The binder covered a long, mostly helical surface of a DUF2730 family protein from an unclassified Novosphingobium. Leucine, valine and phenylalanine side chains lined much of this surface, with charged and polar residues scattered among them.

Target sequence: MPSSLLNIMIDLWPIISAITPILFGAGFLYLRTQFPTKADFDSLARTVGDLANRLTATTTAVDHLAQEQDSAPTRIQLMEKIAAVDARVSGVERGLGSIERQLNSTNDYLKILVDRGLDR

The starting design was a 92-residue minibinder, rich in lysine and arginine, that could not be placed reliably on the target.

Starting sequence: MLRRIRRRIRRLIRAIVRLVERINRYAEYTNRKDQKVVKKIQKLLKKTKRRGPRNSKLTKKLEDLVKRMEKRQKRIDKATEANRRLVAALKA

A model of the two together, with the target as the first chain:
């Protein structure tokens, strides 16, 4: 019994001493940043591309509305077209909100890395 | 063993930095495009005030749009700048 328990303790000690730096540093961040972050980044790149297209379409819609305003449309027609621009802007705001959340999450993780001073 | 683990941690940090720099570039790009939309809406706001009778509903709606977009632009700029400073600290 003592020699069996001693062998288990000896076998576990190198594992425990190796795991601790991984858990607090690279291992946890590695799992989150290397593999799921690549997939998240590809999804973000598609979202950014879609958002850029929607922003261009919104710009075109605003320009068209400005030109139509010069043609003296009715107030009801202007309100309908501005409501359509408002709907486009709401879609853009949701997309920008997603990017803002990703930036804030990234900032939180970077602060942990800087504050812990892994070089020490 | 500790030297090997430290080398892997440094590699991971460099990979994180590269990914964060790409996210910053995407955020800056979308923020510049968003600024163009805001400028166009501001021009439309000027036209609405000048050409129509005082239409407070249309003017207020356009002003609210501009406020919301500018507030988000400011938050994204602040987050991007904070991100840039942290990346510089990690590279040092």

All structures and shifts in binding came from computation, not experiment. In each round, a script changed the working design, meaning the best one so far, and the variant was compared with it.

## Round 1

N24S, K47L and A79K left computed binding about the same and were not kept. In the variant, binder Ser24 grazed target Leu103, and binder Leu47 rested against target Gln69. Binder Lys79 met target Leu103 and hydrogen-bonded to its neighbour Asn104, but these contacts brought no clear advantage.

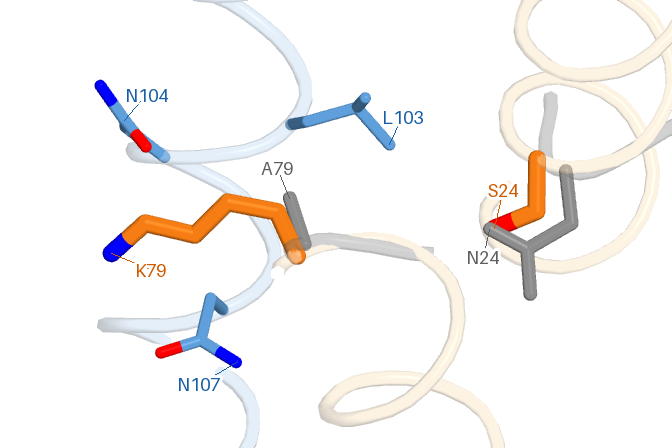
A79K and N24S near target Leu103, Asn104 and Asn107, with old side chains in gray, new ones in orange and target residues in blue. Throughout, dashed lines are the polar contacts of just the one model drawn; the text counts only contacts that most of the models share.

## Round 2

K33R and L44K made little difference to predicted affinity and were dropped. Both lay in the binder's first helix, where one preserved a positive charge and the other added one. The binder's placement remained uncertain.

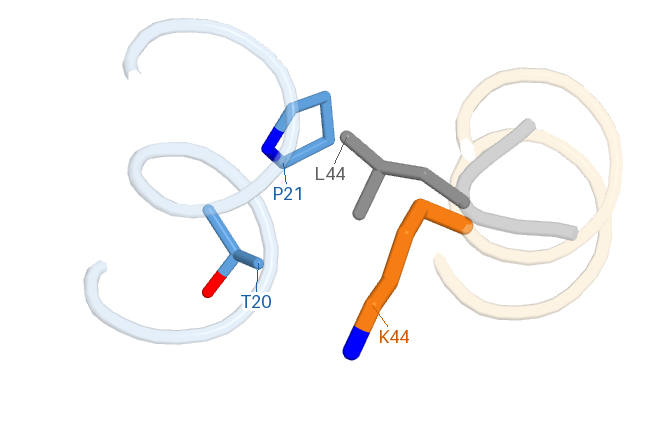
L44K near target Thr20 and Pro21, with the old binder overlaid on the new pose.

## Round 3

With A27E and P53Q, computed binding stayed roughly level, so neither was retained. Glu27, in the binder's first helix, lay against target Phe41. Gln53, in the loop between the binder's two helices, found no consistent partner on the target.

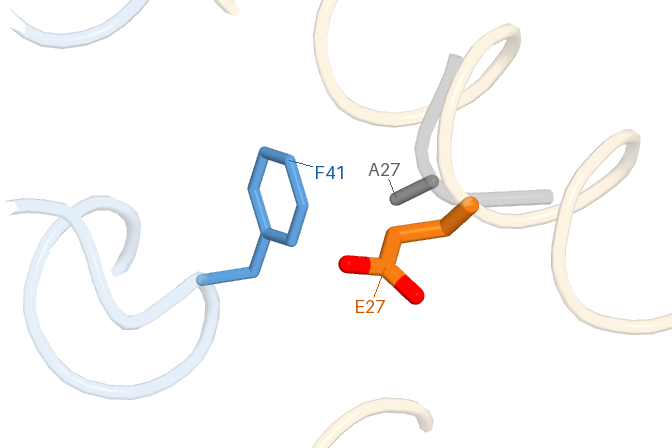
A27E beside target Phe41, with the old binder superimposed on the new pose.

## Round 4

L2V and K47Y produced a predicted loss and were discarded. They shortened one hydrophobic side chain in the binder's first helix and replaced a positive charge with an aromatic ring. Neither design had a dependable pose, so contacts could not explain the loss.

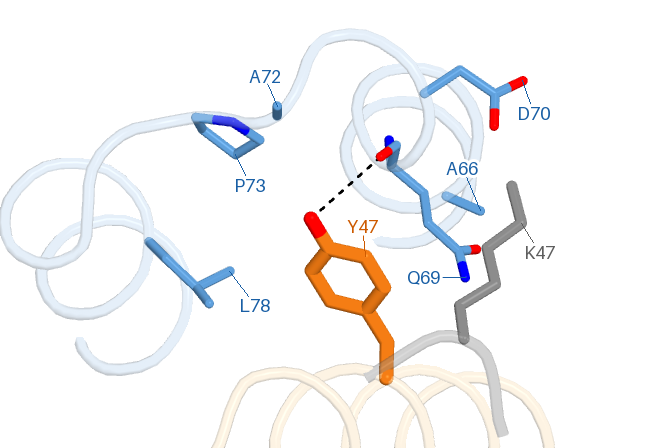
K47Y among target Ala66, Gln69, Asp70 and Leu78.

## Round 5

I9M and R51I brought neither a predicted gain nor a loss, and the working design stood. Making binder position 9 more flexible and position 51 hydrophobic, near opposite ends of the first helix, still left the pose unresolved.

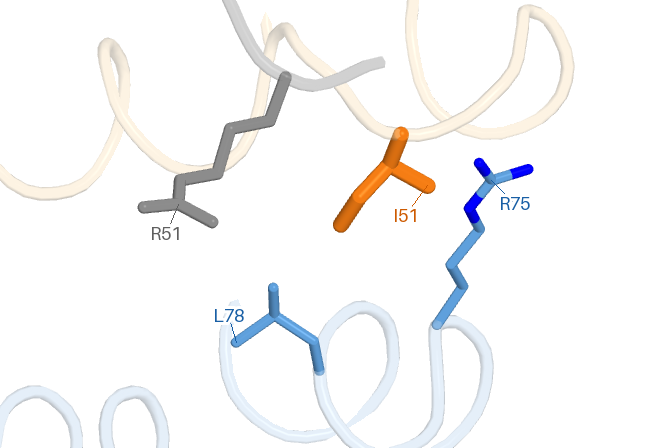
R51I near target Arg75 and Leu78, with the old binder aligned to the new pose.

## Round 6

Computed binding went down with L12M, K61V and R75F, and all three were rejected. Alongside the methionine in the first helix, they traded two positive charges in the binder's second helix for hydrophobic groups. Without a reliable placement, the cause of the decline was unclear.

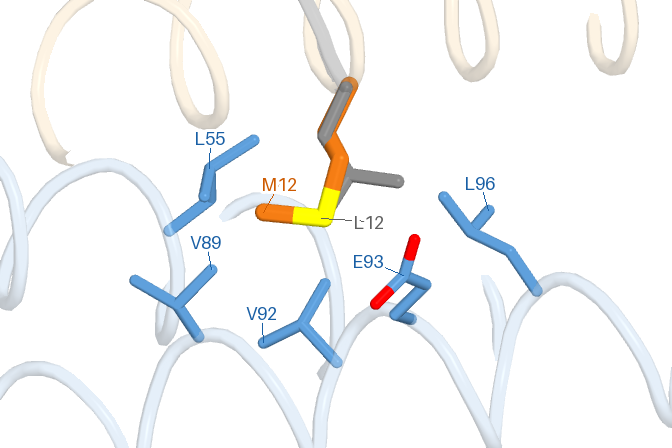
L12M near target Leu55, Val89 and Leu96, with the old binder overlaid on the new pose.

## Round 7

The variant with L44Q and R75L was expected to bind about as well as the working design and was set aside. Gln44 in the binder's first helix touched target Ile22, while Leu75 in its second helix touched target Lys38, without evident benefit.

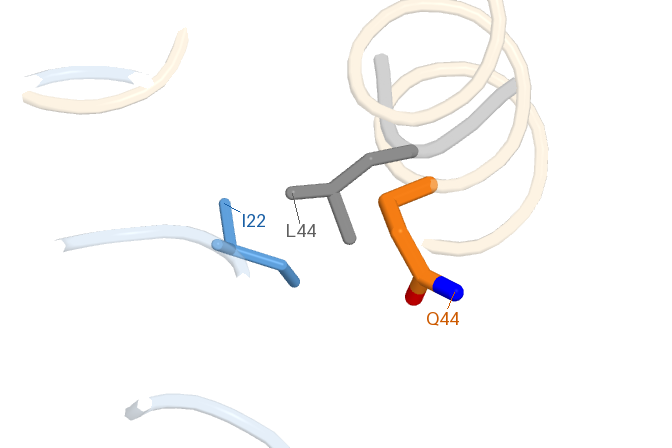
L44Q beside target Ile22, with the old binder superimposed on the new pose.

## Round 8

Predicted affinity held steady after R22Y and V37A, which were not carried forward. In the first helix, binder Tyr22 leaned on target Leu110 and Leu113, and binder Ala37 met target Phe28. These hydrophobic pairings were chemically plausible, yet did not lift the design.

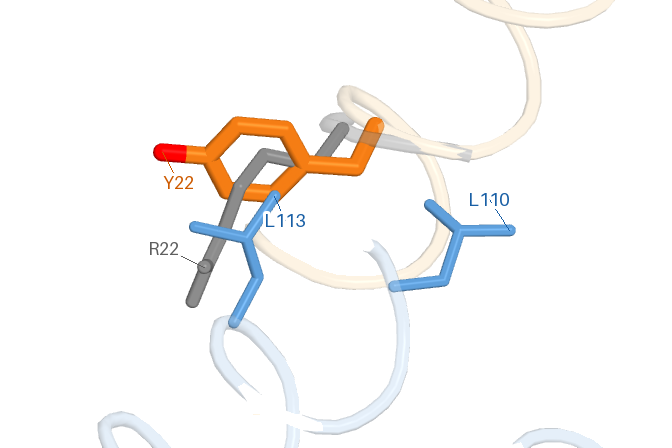
R22Y near target Leu110 and Leu113, with the old binder aligned to the new pose.

## Round 9

R68K alone had no appreciable effect on computed binding and was not adopted. This conservative swap kept the positive charge in the binder's second helix, and the pose stayed undetermined.

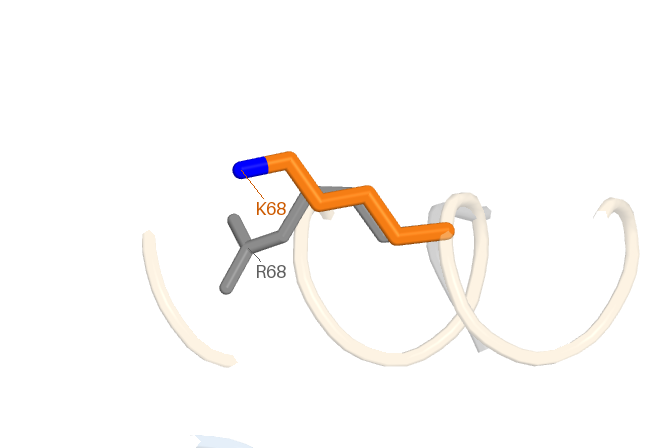
R68K with the old binder overlaid on the new pose and no target residue near enough to draw.

## Round 10

L44G and L65Q left predicted affinity essentially unchanged, so the starting design remained in place. Binder Gly44, in the first helix, only brushed target Ala18. Binder Gln65, in the second, made similarly faint contact with target Ala26 and Leu29.

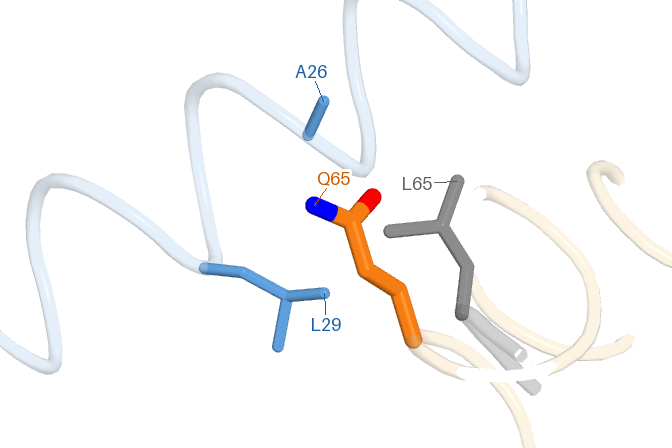
L65Q near target Ala26 and Leu29, with the old binder superimposed on the new pose.

## Round 11

L65M gave a large predicted gain and became part of the working design. The previously unplaced binder now had a defined pose, with Met65 of its second helix nestled against target Val85, Asp86 and Val89.

As the only change, it could take the credit. Methionine is hydrophobic like leucine, but unbranched and longer in reach, which may have let it fit against the two target valines. The polar glutamine of round 10 presumably suited this patch less well, although it had been tested together with L44G.

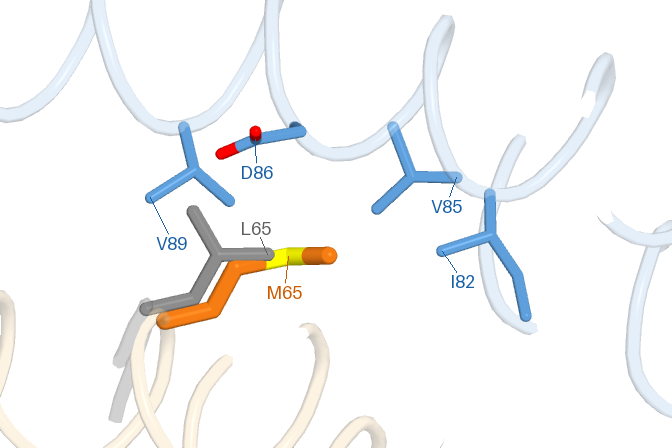
L65M among target Ile82, Val85, Asp86 and Val89.

## Round 12

I9E and L12E were expected to enhance affinity, and both were kept. Early in the first helix, binder Ile9 had lacked a stable partner, whereas Glu9 lay against target Phe28. Binder Leu12 had touched target Leu29; its replacement instead met target Phe28 and formed a salt bridge with target Arg32. Farther along, binder Tyr29 gained contact with target Ala52.

Glutamate can rest its methylene groups on a ring while offering its charge to an arginine, which probably suited this mixed surface. The two changes were not tested separately.

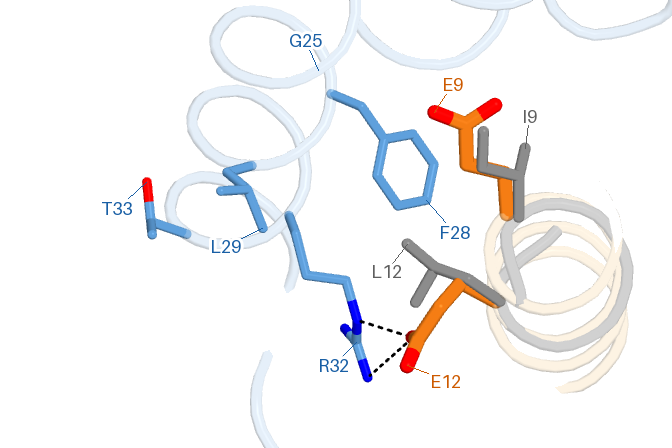
L12E and I9E near target Phe28, Leu29 and Arg32.

## Round 13

Computed binding went up with T30I and A79K, which joined the working design. In the first helix, binder Thr30 had touched only target Leu51, while Ile30 also reached target Val48 and Ala52, a nonpolar patch that plausibly preferred isoleucine. In the second helix, binder Lys79 kept alanine's contact with target Leu103 and added a hydrogen bond to target Asn104.

Elsewhere, binder Asp34 shifted from target Leu96 to Leu55, and binder Arg72 gained a hydrogen bond to the backbone of target Val89. Binder Tyr26 lost contact with target Phe41, and binder Lys33 its hydrogen bond to target Thr56. A79K had also appeared in the neutral round 1, but with other partners and another background, so its share remained unknown.

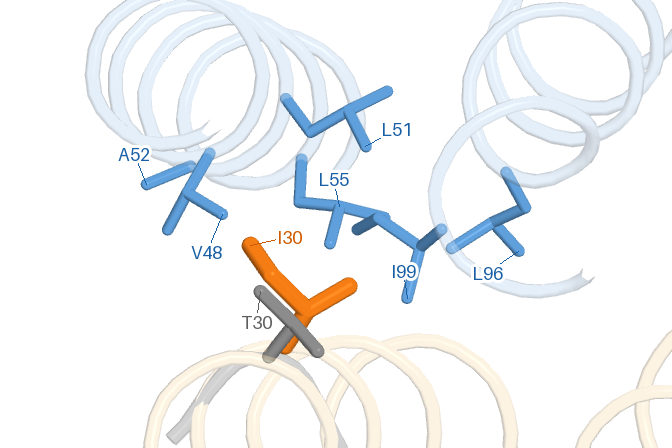
T30I among target Val48, Leu51, Ala52 and Leu55.

## Round 14

L2E and E9D scarcely moved computed binding and were left out. Binder position 2 had no lasting target contact as either leucine or glutamate. Shortening binder Glu9 to aspartate removed its contact with target Phe28, while binder Lys79 gained packing against target Asn104. This suggested that the contact at binder position 9 was not essential.

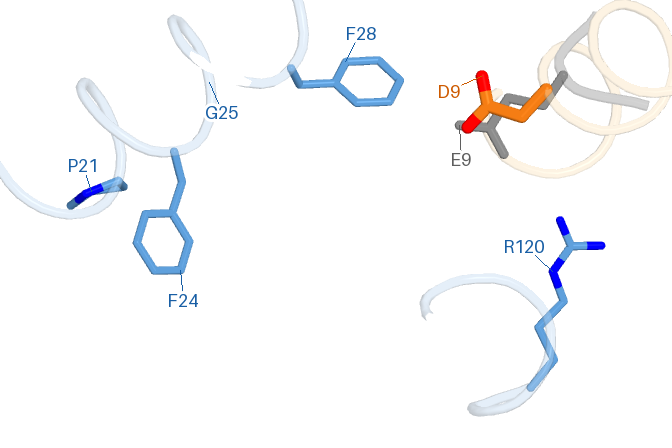
E9D near target Phe24, Phe28 and Arg120.

## Round 15

With Y26I, L44M and M65Q, the design was expected to be a weaker binder, and none was retained. Binder Tyr26 had spanned target Leu44, Ala45 and Val48, but the smaller isoleucine reached only Val48. At binder position 44, methionine kept target Val62 and Leu65 but lost Ala66. Binder Gln65 stayed on target Val89 and hydrogen-bonded to Ser90, giving up methionine's contacts with target Val85 and Asp86.

Binder Tyr29 and Lys40 also lost contacts, while binder Asp34 and Leu62 gained some. Reduced hydrophobic coverage probably outweighed the new hydrogen bond, though no single change could be blamed.

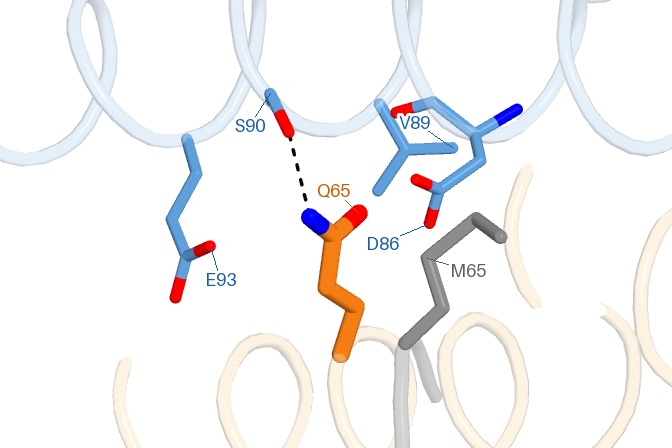
M65Q near target Asp86, Val89 and Ser90, with the old binder aligned to the new pose.

## Round 16

I23Q, R51K and L58A yielded a predicted gain and were adopted. In the first helix, binder Gln23 preserved isoleucine's contacts with target Phe41 and Leu44, and also reached target Leu103 and Thr106, hydrogen-bonding to the latter. Binder Lys51 kept arginine's packing and backbone hydrogen bond with target Gln69 but lost the salt bridge to target Asp70. In the second helix, binder Ala58 still touched target Leu78, though no longer Met79 or Ile82.

Binder Ile30 extended to target Leu55 and Leu96, and binder Asp34 regained target Leu96. Meanwhile, binder Tyr29 left target Ala52, and binder Arg72 lost its bonds to target Val89 and Glu93. The glutamine's bridging of two target segments may have outweighed these losses, but its effect was not isolated.

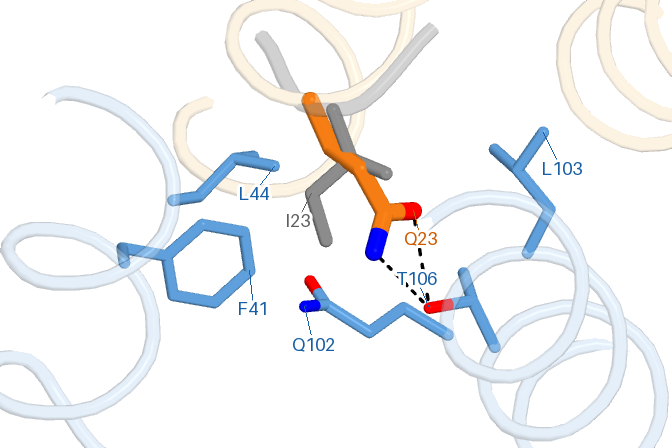
I23Q among target Phe41, Leu44, Leu103 and Thr106.

## The resulting design

The best design came from round 16 and carried I9E, L12E, I23Q, T30I, R51K, L58A, L65M and A79K. It had a confidently modelled interface and was expected to be a far stronger binder than the start.

Final sequence: MLRRIRRRERREIRAIVRLVERQNRYAEYINRKDQKVVKKIQKLLKKTKRKGPRNSKATKKLEDMVKRMEKRQKRIDKKTEANRRLVAALKA

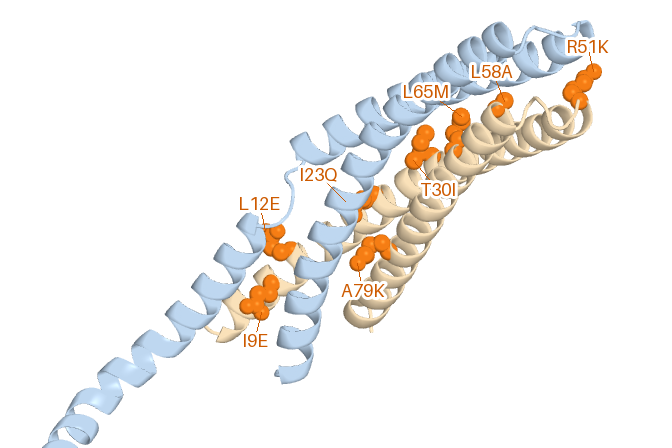
The whole final complex, with the target in pale blue, the binder in pale orange and side chains that differ from the start as orange spheres.

The predictions favored two binder helices covering the target's long hydrophobic surface. The clearest preference was for a flexible, nonpolar methionine at binder position 65, against target Val85 and Val89. Grouped changes supported isoleucine at binder position 30, tyrosine at 26 and leucine at 44. Binder Ile16, Val20, Leu86 and Leu90, never varied, added hydrophobic packing around target Leu110 and Leu113.

Polar side chains were favored where they could both pack and find a partner: binder Glu12 with target Arg32, binder Gln23 with target Thr106, and binder Lys79 with target Asn104. Binder Lys40, Lys47, Lys61, Arg68, Arg72 and Arg75 supplied positive charges for the target's acidic residues. The predictions argued against combining a smaller side chain at binder position 26 with a polar one at 65, giving up hydrophobic coverage even where a hydrogen bond was gained.